Designing a minibinder against the putative peroxiredoxin sll0755

How can a small protein cover exposed hydrophobic side chains when charged and polar groups lie among them? Burying nonpolar surface is generally favorable, but polar groups stripped of water need new partners. This was the problem posed by a site made mostly of loops on sll0755, a putative peroxiredoxin from Synechocystis sp. Every structure and outcome here was computed, and none was measured.

Target sequence: MTEVLRVGQPAPDFTATAIVDQSFQTVKLSTYRGKYLVLFFYPLDFTFVCPTEIIAFSDRHSEFTALDTEVVGISVDSEFSHLAWIQTERKMGGIGNINYPLVSDLKKEISQAYNVLEPDAGIALRGLFIIDREGILQYATVNNLSFGRSVDETLRVLKAIRHVQSHPNEVCPVDWQEGDKTMIPDPEKAKTYFETVAEP

Starting binder, 89 residues: GKFSFVLNGKTETYDANDLIALQKVIKEKYRSLSAEDKEKLLNAKPDEALKVKEEVLGDDLKADDSIIPAMVANGLVNFAKEDALGLLR

The binder faced the target mainly through helices 1 and 4. Each round made changes to the best design so far, called the incumbent.

Round 1. Relative to the starting design, I to V at position 20, I to N at 68 and N to D at 78 made the predicted interaction stronger. On helix 1, V20 gave up contact with target L145, while loop residue N68 gained a hydrogen bond to the target's M92 backbone. On helix 4, D78 kept hydrogen bonds to target S78 and reached L106, despite lying near the like charge of target D77. The contributions could not be separated, and all three changes were carried forward.

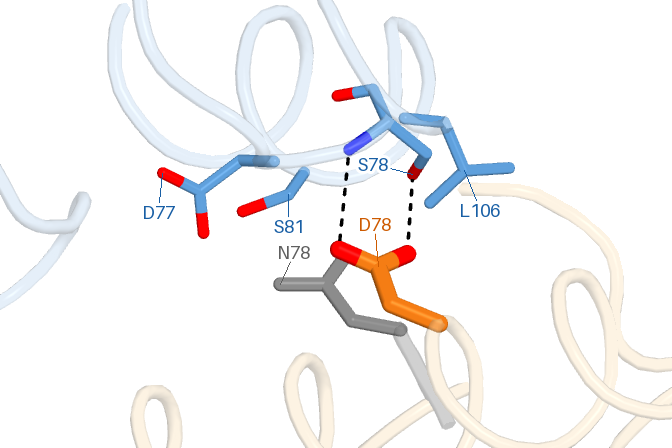
N to D at position 78 near target D77, S78 and L106, with the old side chain gray, the new one orange and target residues blue. Each close-up shows one of several predicted models, with close polar atoms joined by dashes; the text follows the consensus of the predictions, so the two can differ.

Round 2. With V to R at position 20, Q to R at 23 and E to F at 82 in place, predicted binding was far weaker than for the incumbent. The binder could not be placed reliably, so its new contacts were unknown. The arginines may have crowded the surface around target A121, and phenylalanine could not replace the salt bridge to target K108. The incumbent stayed.

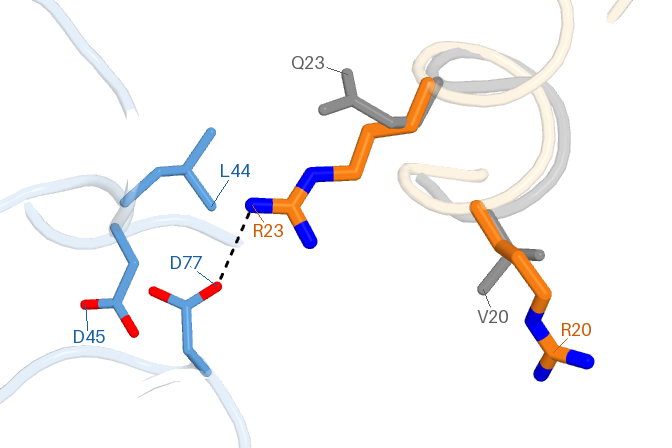
Q to R at position 23 and V to R at 20 near target L44, D45 and D77, with the old binder laid onto the new pose.

Round 3. The variant with N to H at position 74, G to R at 75 and V to A at 77, set against the incumbent, was a stronger predicted binder. All three sat on helix 4. Where N74 had touched only target S81, the flat H74 ring also met F46 and A84. R75 reached target L44 and formed a salt bridge with D77, whereas binder position 77 still had no lasting contact. Fuller packing and charge pairing were both plausible causes, and this design became the incumbent.

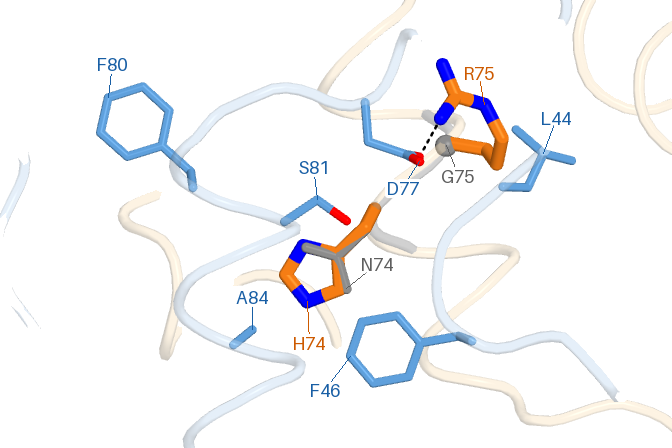
N to H at position 74 and G to R at 75 beside target L44, F46, D77, S81 and A84.

Round 4. Placed in the incumbent, Q to Y at position 23, M to T at 71 and K to L at 81 seemed inconsequential for predicted binding. Y23 exchanged a hydrogen bond to the target's A121 backbone for added packing on L44 and G122. T71 made the opposite exchange, bonding to the backbone of target F46 where methionine had packed, and L81 reached target L106. Gains and losses may have cancelled, and nothing was kept.

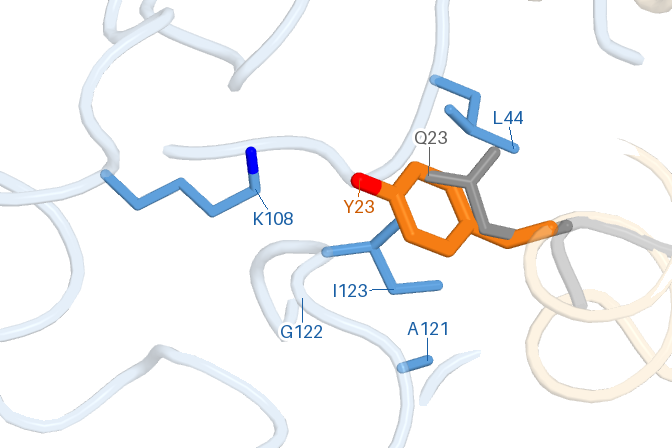
Q to Y at position 23 among target L44, A121, G122 and I123.

Round 5. Relative to the incumbent, N to A at position 68, H to N at 74 and D to N at 78 made the modelled interaction weaker. A68 lost target F46, and N74 no longer reached target A84. N78 replaced the like-charge pairing with a hydrogen bond to target D77, but lost L106. The reduced packing may have outweighed that new bond, and the variant was dropped.

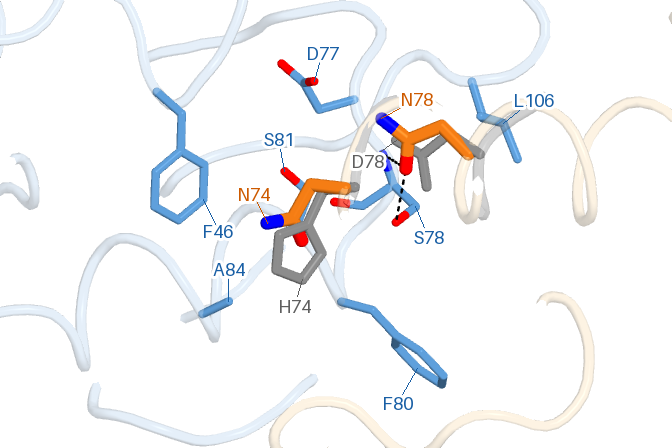
D to N at position 78 and H to N at 74 near target F46, D77, S78 and A84.

Round 6. With N to I at position 68, H to N at 74 and E to Q at 82 in place, computed binding was weaker than for the incumbent. I68 lost target F46, and N74 again fell short of target A84. Q82 traded the salt bridge with target K108 for a hydrogen bond to the L106 backbone. The change shared with round 5 suggested that histidine mattered, without proving it. The incumbent remained.

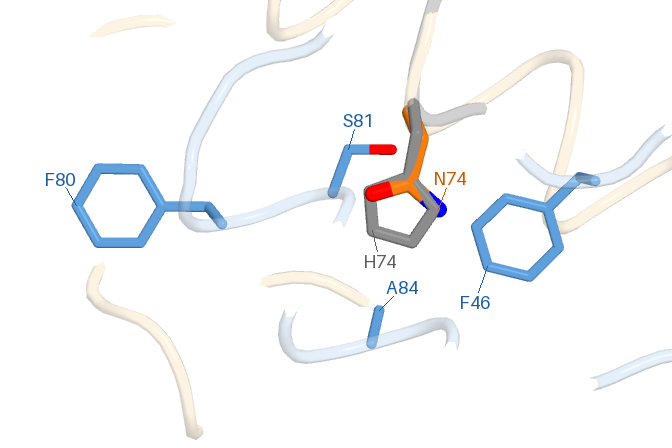
H to N at position 74 beside target F46, F80, S81 and A84.

Round 7. The variant with V to Y at position 20, K to H at 24 and R to N at 89 was predicted to bind about as well as the incumbent. Y20 extended onto the hydrophobic target residues I123 and L145, while H24, also on helix 1, lost the salt bridge to target D120. Terminal position 89 had no persistent contact in either form. Added packing perhaps offset the lost charge pair, and the changes were not retained.

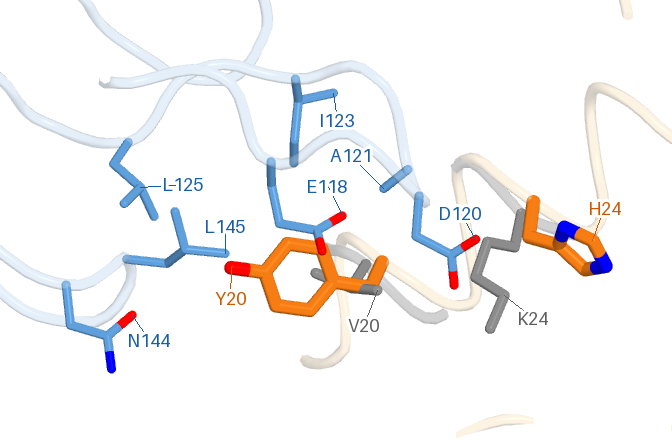
V to Y at position 20 and K to H at 24 near target E118, D120, I123 and L145.

Round 8. Placed in the incumbent, V to E at position 20, H to E at 74 and K to Y at 81 seemed unfavorable to predicted binding. E20 brought a negative charge close to target E118, and E74 lost target A84, while Y81 lay against target S78 and F80. Repulsion and removal of the histidine ring were both possible causes. The variant was discarded.

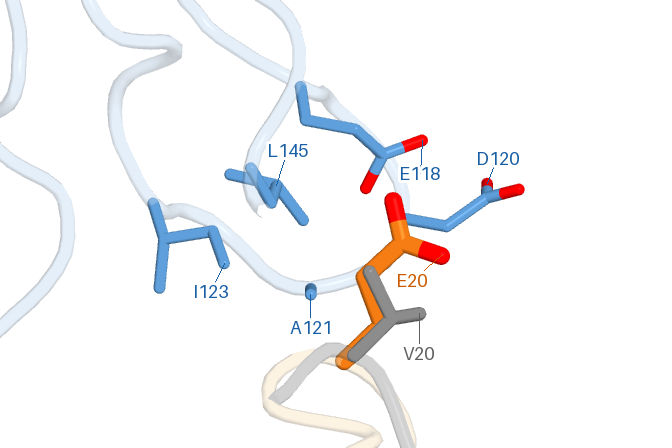
V to E at position 20 near target E118, A121 and L145.

Round 9. Relative to the incumbent, D to P at position 15, E to A at 36 and D to N at 78 made the predicted interaction weaker. Of these positions, only 78 held contact with the target, where asparagine again bonded to target D77 and lost L106. This hinted that a carboxylate was the better partner for target S78, although proline in strand 2 could also have disturbed the binder's fold. Nothing was carried forward.

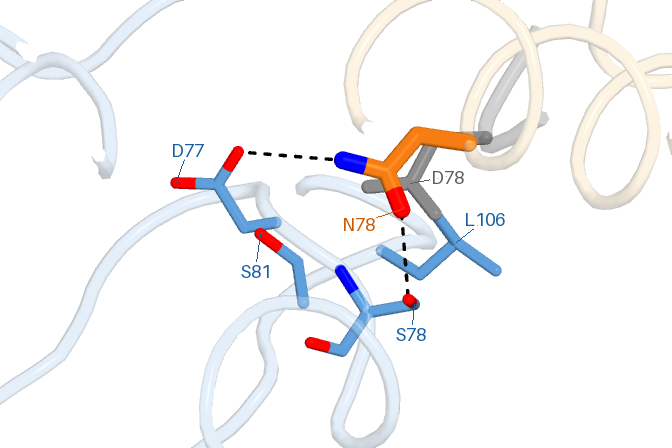
D to N at position 78 beside target D77, S78, S81 and L106.

Round 10. With K to F at position 24, S to P at 66 and K to L at 81 in place, modelled binding was about the same as for the incumbent. F24 lost target D120 and A121, loop position 66 still only grazed target F48, and L81 added target L106 to its contact with F80. The salt bridge to target D120 again looked dispensable. The incumbent stood.

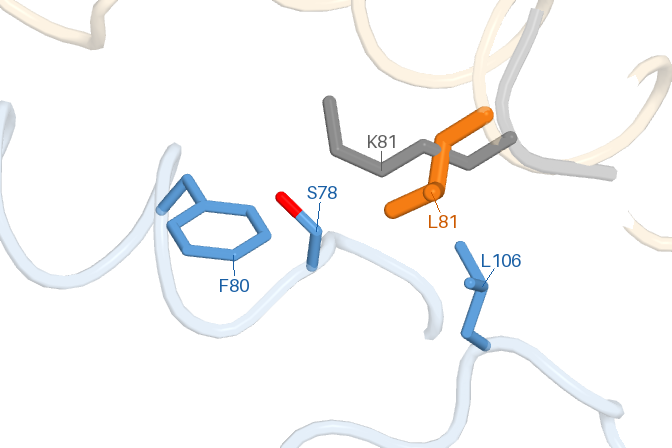
K to L at position 81 near target S78, F80 and L106.

Round 11. The variant with Q to M at position 23, P to L at 46 and S to Y at 66, set against the incumbent, was a far weaker predicted binder. M23 gained target L44 but lost I123 and the hydrogen bond to A121. On helix 3, L46 lost the contact that proline had made with target F80. Y66 gained packing and hydrogen bonds at target S146, so the contacts did not fully explain so large a decline. The variant was set aside.

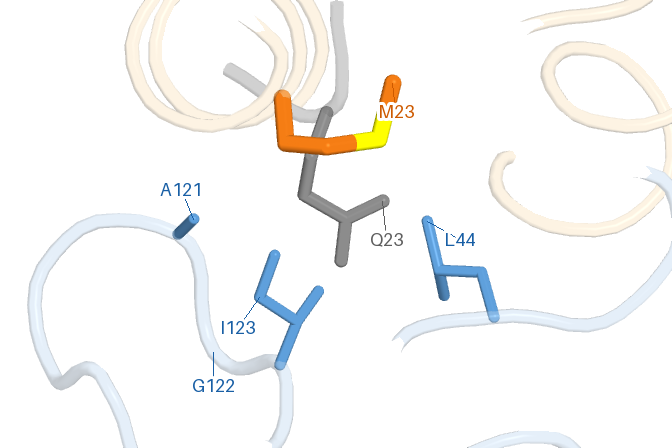
Q to M at position 23 among target L44, A121, G122 and I123.

Round 12. Placed in the incumbent, L to E at position 19, V to W at 20 and M to Y at 71 seemed unfavorable to computed binding. E19 left target P43 for T47 and F48, W20 lay against target P43, L44, I123 and L145, and Y71 left target F46 for L44 and T47. Binder Q23 also lost packing, suggesting that added bulk and charge had shifted helix 1. The incumbent was retained.

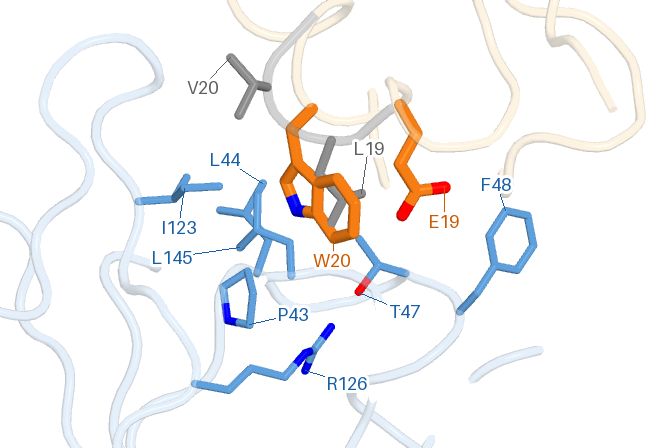
V to W at position 20 and L to E at 19 near target P43, T47, F48, I123 and L145.

Round 13. Relative to the incumbent, F to I at position 3, K to A at 51 and M to F at 71 made the predicted interaction slightly stronger. Positions 3, in strand 1, and 51, in helix 3, had no lasting target contact before or after. F71 kept target F46 and added L44 and T47. A nonpolar ring covering this largely hydrophobic loop was a plausible explanation, though it was not tested alone. All three changes were kept.

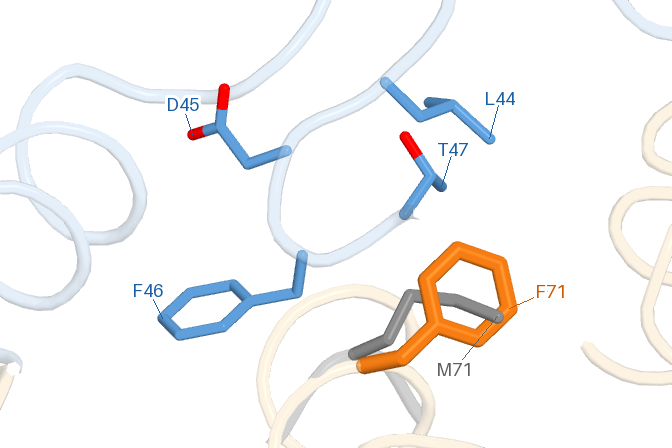
M to F at position 71 beside target L44, D45, F46 and T47.

Round 14. With N to I at position 68, R to G at 75 and K to L at 81 in place, predicted binding was about the same as for the new incumbent. I68 lost a hydrogen bond to the target's G93 backbone, G75 lost target L44 and the D77 salt bridge, and L81 retained only target F80. The contacts did not explain this tolerance, which cautioned against crediting arginine for round 3. The incumbent stayed.

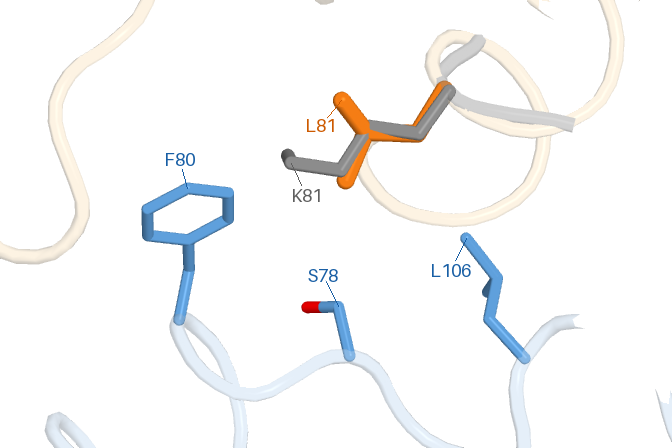
K to L at position 81 beside target S78, F80 and L106.

Round 15. The variant with N to V at position 68, H to F at 74 and E to L at 82 was a weaker predicted binder than the incumbent. V68 lost its bond to target G93, and L82 kept target L106 without the K108 salt bridge. F74 preserved histidine's packing partners and added target F80, so lost polar chemistry, at 74 or elsewhere, seemed a likelier cause than lost coverage. The changes were dropped.

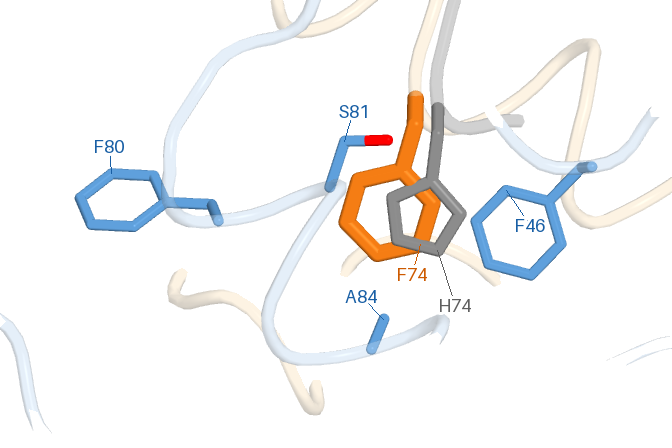
H to F at position 74 among target F46, F80, S81 and A84.

Round 16. Placed in the incumbent, Q to M at position 23, D to N at 78 and K to Q at 81 seemed unfavorable to modelled binding. M23 gained target L44 but gave up the hydrogen bond to A121. N78 bonded to target D77 and S78 yet lost packing on S78 and L106, and Q81 kept only target F80. The result again fitted a preference for aspartate at 78, and the incumbent was unchanged.

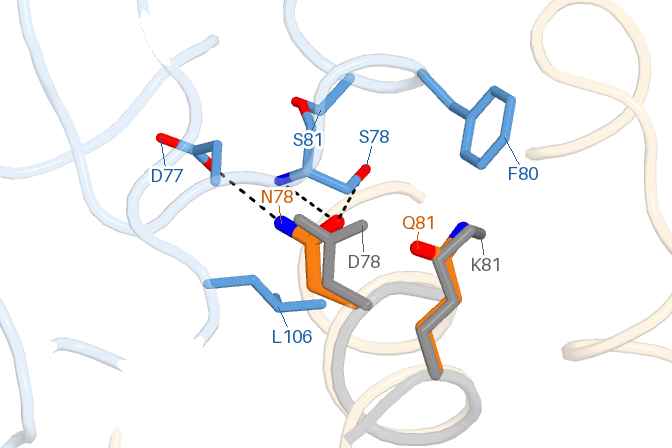
D to N at position 78 and K to Q at 81 near target D77, S78, F80 and L106.

The best design came from round 13 and combined the changes of rounds 1, 3 and 13. It was predicted to bind far better than the start, with a confidently modelled interface.

Final binder: GKISFVLNGKTETYDANDLVALQKVIKEKYRSLSAEDKEKLLNAKPDEALAVKEEVLGDDLKADDSINPAFVAHRLADFAKEDALGLLR

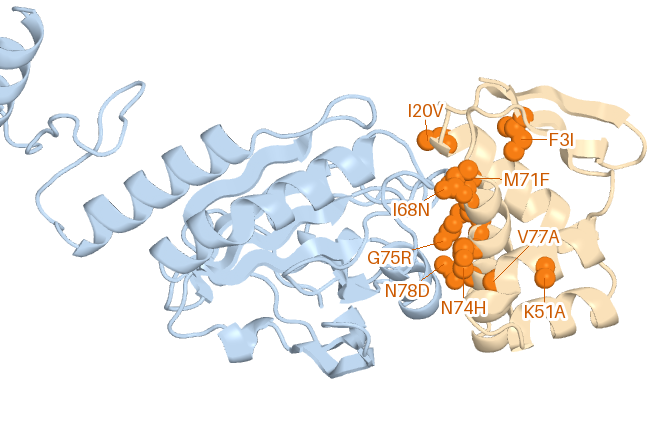
The whole final complex, with the target pale blue, the binder pale orange and side chains that differ from the start as orange spheres.

What did this target want from a binder? Because changes always came in groups, each preference was an inference. On helix 4, the predictions most consistently favored histidine at 74, against target F46, S81 and A84, and aspartate at 78, hydrogen bonded to target S78. More tentatively, they favored phenylalanine at 71 over the target's L44 to T47 loop, and glutamate at 82 opposite target K108. The rest of the favored interface included small or aliphatic nonpolar residues at 19, 20 and 70, glutamine at 23 bonded to the target's A121 backbone, and proline at 46 against target F80.

The predictions tolerated leucine at 81, tyrosine at 20 or 23, and loss of the salt bridge from 24 or 75. They disfavored designs with charge at 19 or 20, arginine or methionine at 23, or an uncharged residue at 82. They also disfavored every variant that replaced binder H74 or turned binder D78 back into asparagine, even though the latter change removed an apparent repulsion with target D77.